The target is the biofilm growth-associated repressor from Pseudomonadota: METPAIQETDYNLDAMRGAAYKASSLLKAMGNADRLMLLCQLSQGEHCVSDLEQKVGIGQPTLSQQLGVLREEMLVATRRDGKQIYYRVASAPVLAVLQVLYAQFCAPRPLFNDEAD

The starting binder is a nanobody (VHH): QWQLVESGGGLVQAGGSLRLSCTASGRITVLLSAGWYRQTAGNEREWVAYIKANGDTKYADSVKGRFTISRDNAKNTVYLQMNSLKPEDTAVYYCAARALRLTEYTIKETDPSWGQGTPVTVSS

Backbone model:
């Protein structure tokens, strides 16, 4: 079987550089422990700010600053419901990366109560 | 919905080897923790081995040094290599696992699921 060769000009290199830039920006936005914890919590469903503060343990003003970074990078989106602002994940690539990180670094629940431990 | 399917069981003489496989399929994206259990008639299922998604393993004392659990994450498959088999290893072997699945823009961890079992008989 003949292996296809990439014989395109600098156009393919420019496309690769563009993709690397986008991926790097996403990884930089995720590359903070507080923001990762927020994204992990938000991957379970949307949350208002006070709920995030309580569940993740990040206080103000840090919580607002980290949510701002995530929103500016379009990794999360907001909706208003009365006086509450709810955050949710808005990036499919974020979910794909989070699944890998969760599987590799987190200790998921035991299969059953007394298994292995 | 998703499911686990075991394979590789059979009849083998004492001292022999078998390799069991457990493959996940269905509406999941990532297989998390997984384990092998075994059961003889009239008894509760006995834990045999456990593997985390990152590859960390643990074994029951009765199988340490003889059994090896491993995984192939690309295939969502977990293996149990059973060497130096003894008649007391005769049982129906079950795999169990948890997994992740995507629902829109959320990640959900499943409840544990069991396979239907694969019988192993070790004769003297």
């Amino acid at each position: 079987m003949e292996t296809p060769a990439i014989q395109e000009t600098d156009y393919n290199l420019d496309a690769m550089r563009g993709a690397a830039y986008k991926a790097s920006s996403l990884l930089k936005a995720m590359g903070n422990a507080d923001r990762l914890m927020l994204l992990c919590q938000l991957s379970q469903g949307e949350h208002c700010v006070s709920d995030l503060e309580q569940k993740v343990g990040i206080g103000q003003p840090t919580l607002s600053q980290q949510l701002g970074v995530l929103r500016e990078e379009m990794l999360v989106a907001t909706r208003r419901d009365g006086k509450q602002i709810y955050y949710r994940v808005a990036s499919a690539p974020v979910l794909a990366v989070l699944q890998v990180l969760y599987a590799q670094f987190c200790a998921p629940r035991p299969l059953f109560n007394d298994e292995a431990d | 919905q998703w499911q686990l399917v075991e394979s590789g069981g059979g009849l083998v003489q004492a001292g022999g080897s078998l390799r069991l496989s457990c493959t996940a399929s269905g509406r999941i994206t990532v297989l998390l923790s997984a384990g092998w259990y075994r059961q003889t008639a009239g008894n509760e299922r006995e834990w045999v081995a456990y593997i985390k998604a990152n590859g960390d393993t643990k074994y029951a004392d009765s199988v340490k040094g003889r059994f090896t659990i491993s995984r192939d994450n690309a295939k969502n498959t977990v293996y149990l290599q059973m060497n130096s088999l003894k008649p007391e290893d005769t049982a129906v072997y079950y795999c169990a696992a948890r997994a992740l699945r995507l629902t829109e823009y959320t990640i959900k961890e499943t409840d544990p699921s069991w396979g239907q079992g694969t019988p192993v008989t070790v004769s003297s």

The site spans target helices around S43 and from L95 to Q104, a strand at R88 and V89, and a loop from A107 to D114. Numbering runs sequentially along each chain, with no antibody scheme, and all substitutions are in the binder. Every structure and every effect on binding here is a model's prediction, not a measurement.

## A97I

Binder A97, in CDR3, only grazes target L111, so what does the larger side chain of A97I do? The modelled interface deteriorates, and the starting sequence remains the baseline. The binder can no longer be placed reliably, perhaps because extra bulk disturbs the base of CDR3.

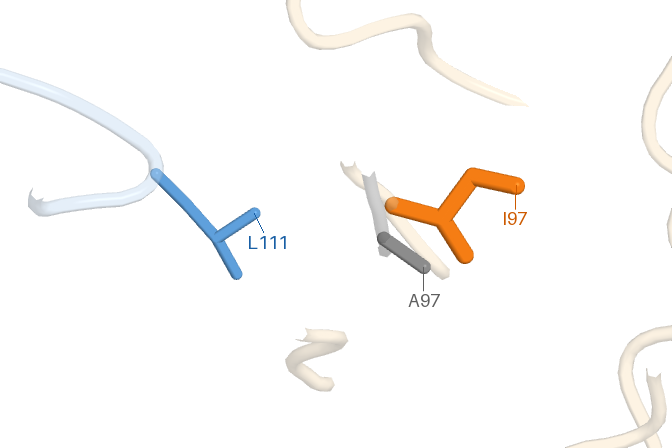
A97I beside target L111, with the old side chain gray, the new one orange and the target's residues blue. Dashes in these pictures mark polar contacts in a single prediction; a bond that most other predictions lack is treated as absent in the text.

## N54T+R98D

In CDR2, N54 rests against target Q104, while R98 in CDR3 hydrogen-bonds to the backbone of target R109 and P110, despite sharing R109's positive charge. How does N54T+R98D fare? It brings a large predicted loss, with no dependable structure. Offering R109 an opposite charge is evidently not enough here, though either substitution could be responsible.

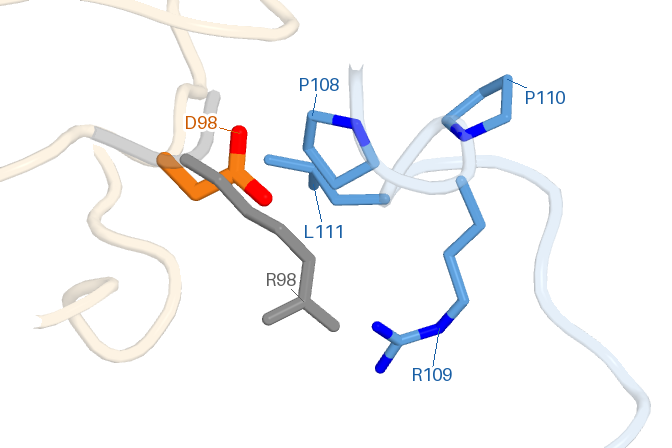
R98D with target P108, R109, P110 and L111.

## A97L+I107A

Binder I107, in CDR3, lies against target S43, L95, L98 and Q99, while A97 skims target L111. What follows from A97L+I107A? The modelled interaction gets much weaker, and the binder's position becomes uncertain. Alanine may leave a hydrophobic patch uncovered, and bulk at 97 may add to the cost.

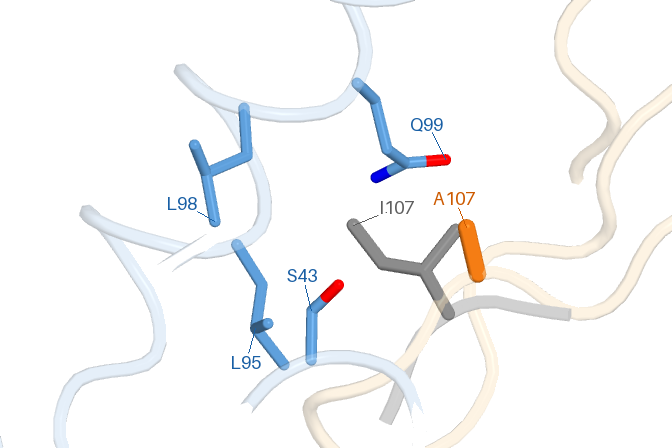
I107A laid onto the earlier pose, with target S43, L95, L98 and Q99.

## I107Y

What if I107Y alone puts an aromatic ring against those same helices? The substitution is computed to be unfavorable. Tyrosine keeps isoleucine's contacts, including its backbone hydrogen bonds to target S43 and Q44, and also reaches target Y102. The contacts do not explain the loss, although the ring may fit awkwardly.

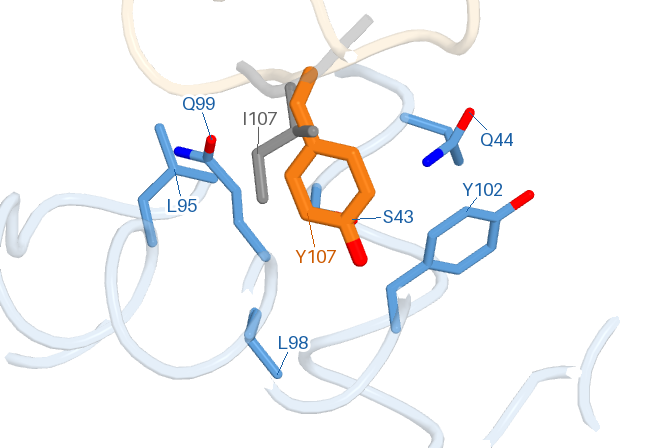
I107Y among target S43, Q44, L95, L98, Q99 and Y102.

## Y105F

Binder Y105, in CDR3, lies along target V89 to A92 and L95. Does removing its hydroxyl with Y105F matter? The modelled interface is essentially unchanged, and the baseline stays. Phenylalanine retains only target A90, while binder K52 gains a salt bridge to target D117. Tyrosine's broad contact may be worth little.

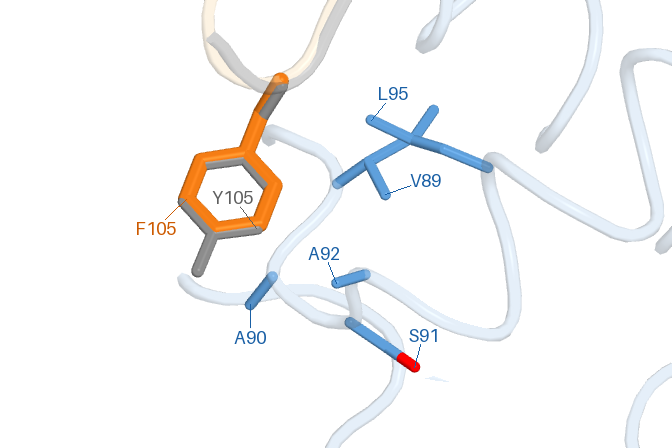
Y105F with target V89 to A92 and L95.

## S33I

In CDR1, S33 just brushes target R109 and L111. What comes of S33I? The modelled interface improves, and this design becomes the baseline. Isoleucine settles against target P108 and L111, probably giving these nonpolar loop residues a better partner than a small, polar serine. Binder K52 now meets P108 too.

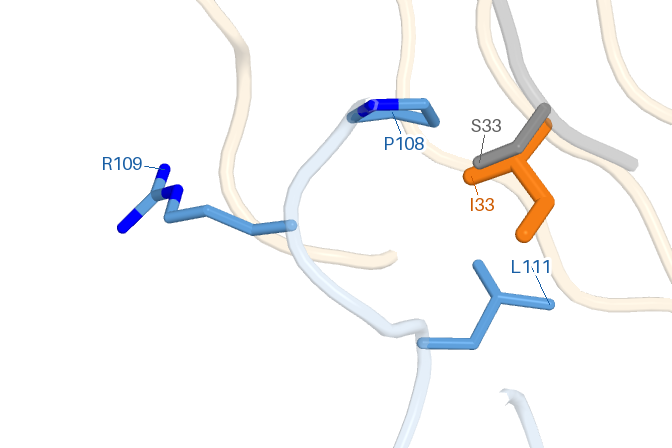
S33I with target P108, R109 and L111.

## L102E+I107V

In CDR3, L102 touches target Q99, and I107 covers target S43, L95, L98 and Q99. Where does L102E+I107V lead? The result is a predicted loss. Glutamate finds no lasting partner, and valine keeps the backbone bonds and reaches target Y102 but lets go of L95 and L98. Reduced hydrophobic cover on this helix is a plausible cause.

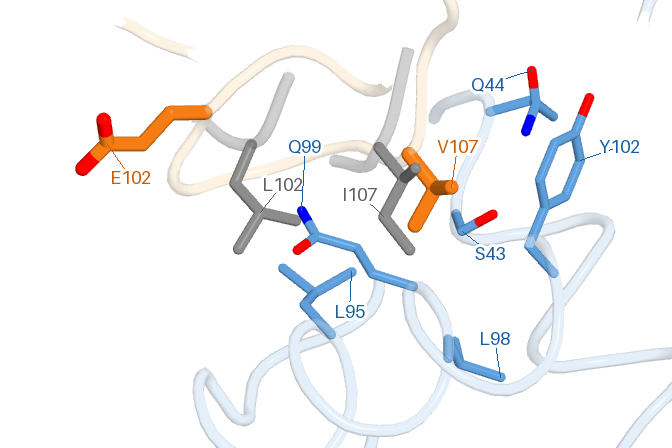
L102E+I107V with target S43, Q44, L95, L98, Q99 and Y102.

## R98H+Y105I+K108D

Binder R98 hydrogen-bonds to the target backbone at R109 and P110, binder K108 does so at Q44, and Y105 lies along target V89 to S91. What does R98H+Y105I+K108D do? The modelled interface deteriorates sharply, leaving no trustworthy pose. Losing hydrogen bond donors at both ends of the site could matter, but the effects cannot be separated.

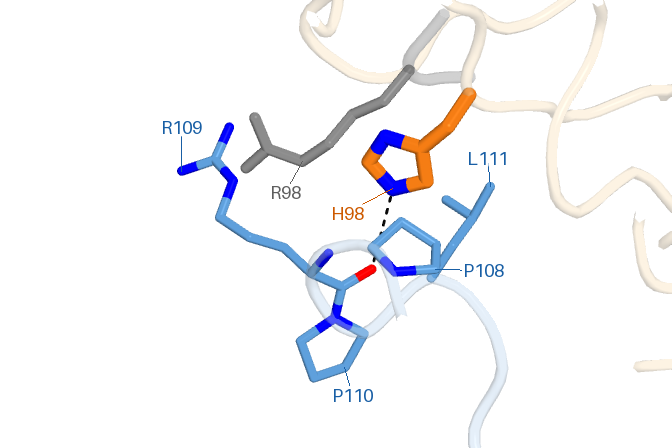
R98H with target P108, R109, P110 and L111.

## Y105N+D111E

Binder Y105 still covers target V89 to S91, while D111, late in CDR3, hardly reaches target R109. How about Y105N+D111E? The modelled interaction gets stronger, and both substitutions join the baseline. The longer glutamate forms a salt bridge with R109, while asparagine sits lightly near target V89 and its surroundings. Either the charge pair or the smaller residue at 105 could account for the gain.

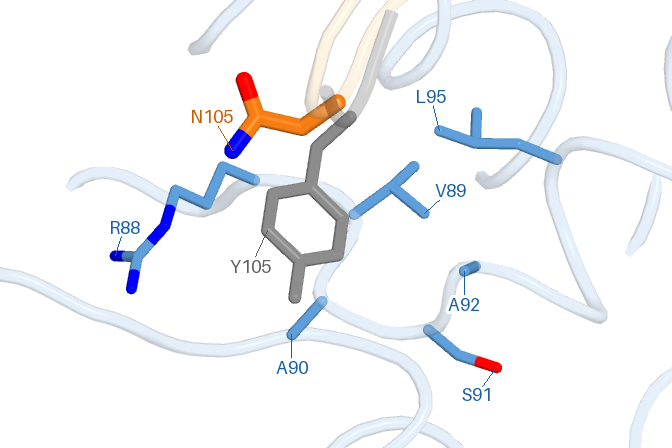
Y105N with target R88 to A92 and L95.

## T29S

In CDR1, T29 hydrogen-bonds to target Q99. What happens when T29S removes its methyl group? The predicted effect is neutral, so the baseline keeps threonine. Serine makes the same bond, suggesting that the hydroxyl is sufficient.

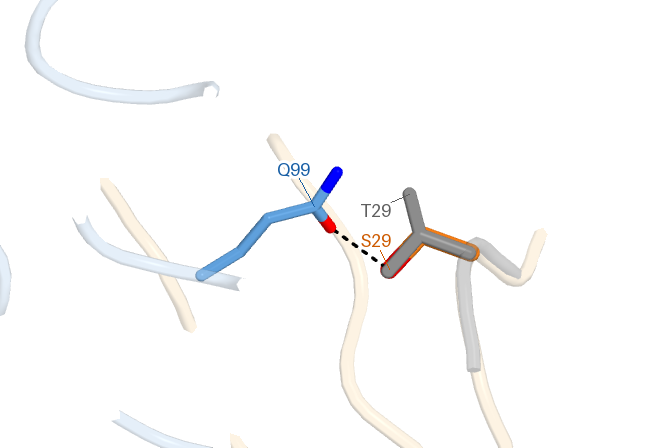
T29S beside target Q99.

## T29S+V30L+I107L

Binder T29 bonds to target Q99, its neighbor V30 grazes target Q99 and A103, and I107 spans target S43, L95, L98 and Q99. What is the effect of T29S+V30L+I107L? The combination is computed to be favorable and becomes the baseline. Serine keeps its bond, and both leucines press against Q99. Binder L107 retains the backbone bonds and target L98, but no longer packs against S43 or L95. Since T29S alone is neutral, a better fit by one or both leucines seems likely.

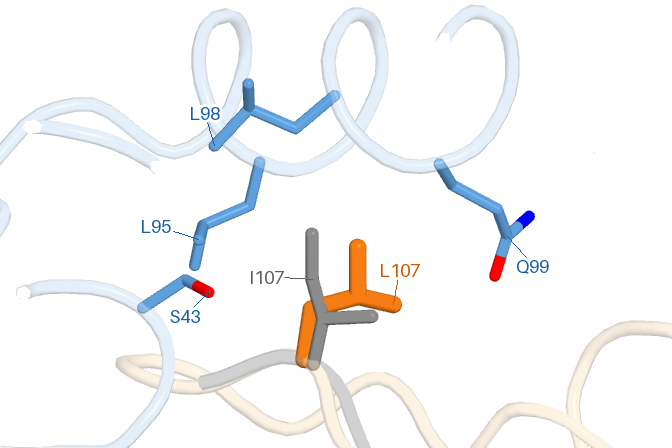
I107L with target S43, L95, L98 and Q99.

## A97F+N105I

Binder A97 has only slight contact with target L111, as does N105 with target V89, L95 and nearby residues. How does the more hydrophobic A97F+N105I compare? The predicted loss is large. Neither new side chain gains firm contact, and binder T106 loses its packing against target S43. The added bulk may distort CDR3 without burying more of the target.

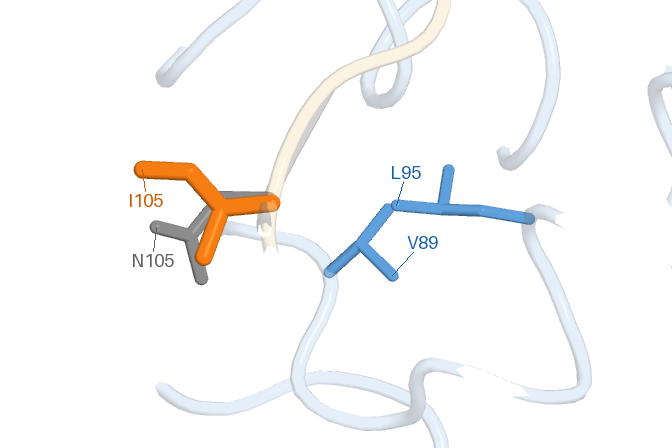
N105I with target V89 and L95.

## R98L+L102I

Binder R98 still bonds to the target loop's backbone near the like-charged R109, and binder L102 rests on target L95. What does R98L+L102I bring? A predicted gain makes this the new baseline. Binder L98 lies against target R109 and L111, I102 meets target L95 and Q99, and binder I33 and Y37 pick up target F112. Relief of charge repulsion may outweigh the lost hydrogen bonds, although L102I could contribute as well.

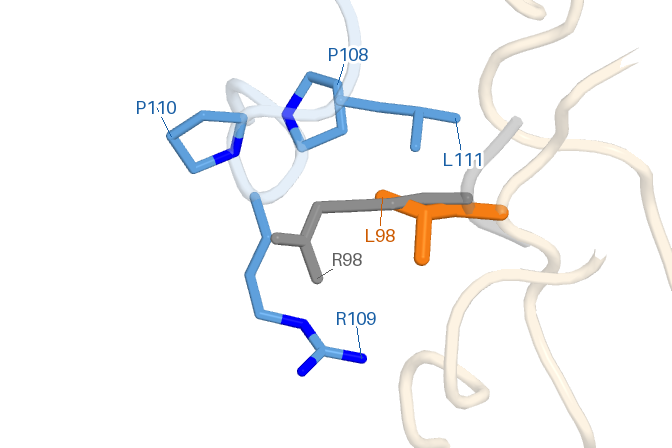
R98L with target P108, R109, P110 and L111.

## A97F+L100Q+T103W

In CDR3, L100 leans on target Y102, while A97 and T103 skim target L111 and L95, respectively. What results from A97F+L100Q+T103W? The modelled interaction gets far weaker, and no reliable arrangement emerges. Glutamine may suit the aromatic ring less well than leucine, but this design also enlarges position 97, so the cause is unresolved.

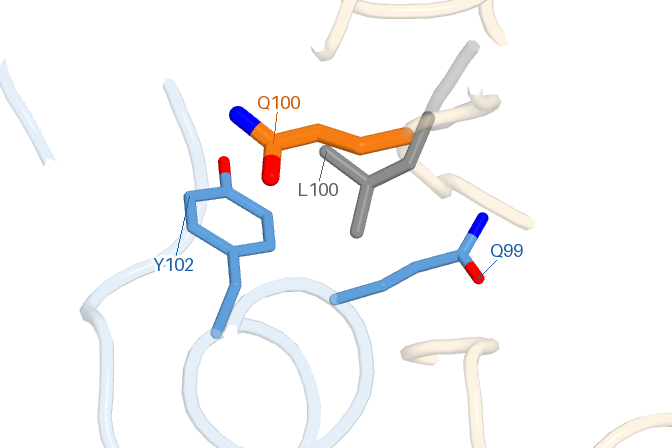
L100Q with target Q99 and Y102.

## L98Q

Binder L98 sits against target R109 and L111. How does the polar but uncharged L98Q behave? The modelled interface deteriorates. Glutamine makes only glancing contact with the loop, and binder E109 loses its hydrogen bond to the backbone of target R109. This suggests that leucine contributes nonpolar packing beyond simply lacking a charge.

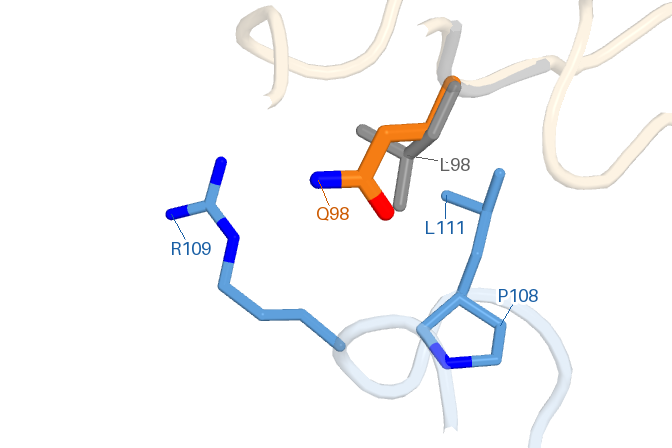
L98Q with target P108, R109 and L111.

## E104F+E111Y

In CDR3, E104 lightly touches target L95, and E111 pairs with target R109. What happens when E104F+E111Y trades both acids for aromatics? The exchange is computed to be unfavorable. Phenylalanine still only grazes L95, and tyrosine has no stable partner. Binder A96 and L98 also lose target L111, and binder K58 loses its salt bridge to target D114, so a wider loosening along the loop may be responsible.

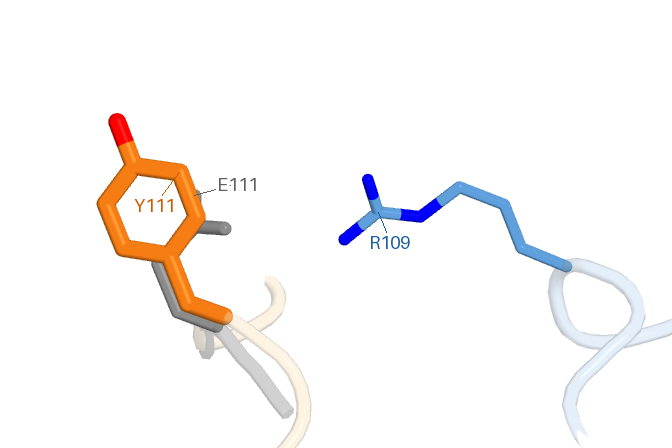
E111Y beside target R109.

## E111D

Binder E111 forms a salt bridge with target R109, so what does shortening it with E111D do? The modelled interaction holds about level, and the baseline keeps glutamate. Aspartate scarcely reaches R109, while binder K52 regains target P108. The bridge thus appears dispensable here, hinting that Y105N matters more in the earlier pair, though the surrounding sequence now differs.

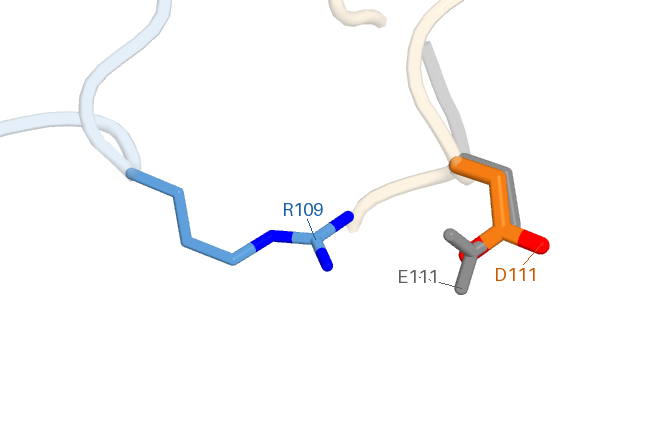
E111D beside target R109.

## What the target wants

The best design carries T29S+V30L+S33I+R98L+L102I+Y105N+I107L+D111E, with a confidently modelled interface and a large predicted gain over the start.

Its sequence is: QWQLVESGGGLVQAGGSLRLSCTASGRISLLLIAGWYRQTAGNEREWVAYIKANGDTKYADSVKGRFTISRDNAKNTVYLQMNSLKPEDTAVYYCAALALRITENTLKETEPSWGQGTPVTVSS

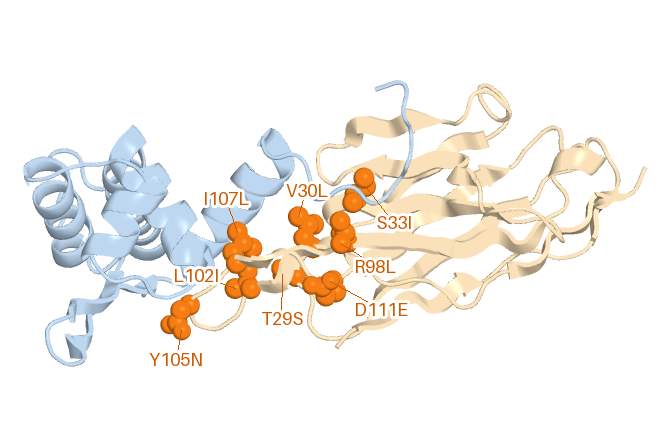
The final complex, with the target pale blue, the binder pale orange and the side chains that differ from the start as orange spheres.

Against the target loop from P108 to F112, the predictions favor aliphatic side chains. Isoleucine at binder 33 and leucine at binder 98 have the clearest support, each from a single substitution. Binder Y37, W47, Y50 and K58 extend the contact to target D114, though none is varied.

Along the target helix from L95 to Y102, the favored design has leucine or isoleucine at binder 30, 100, 102 and 107, with a hydroxyl at 29 for target Q99. The backbone of binder 107 bonds to target S43 and Q44. Binder 105 needs no aromatic ring, and either acid serves at 111.

The predictions disfavor isoleucine at binder 97, glutamine in place of leucine at 98, and tyrosine at 107. With less certainty, because these come in combinations, they also argue against other bulky residues at 97, aspartate or histidine at 98, polar replacements at 100 or 102, isoleucine at 105, and a shortened side chain at 107.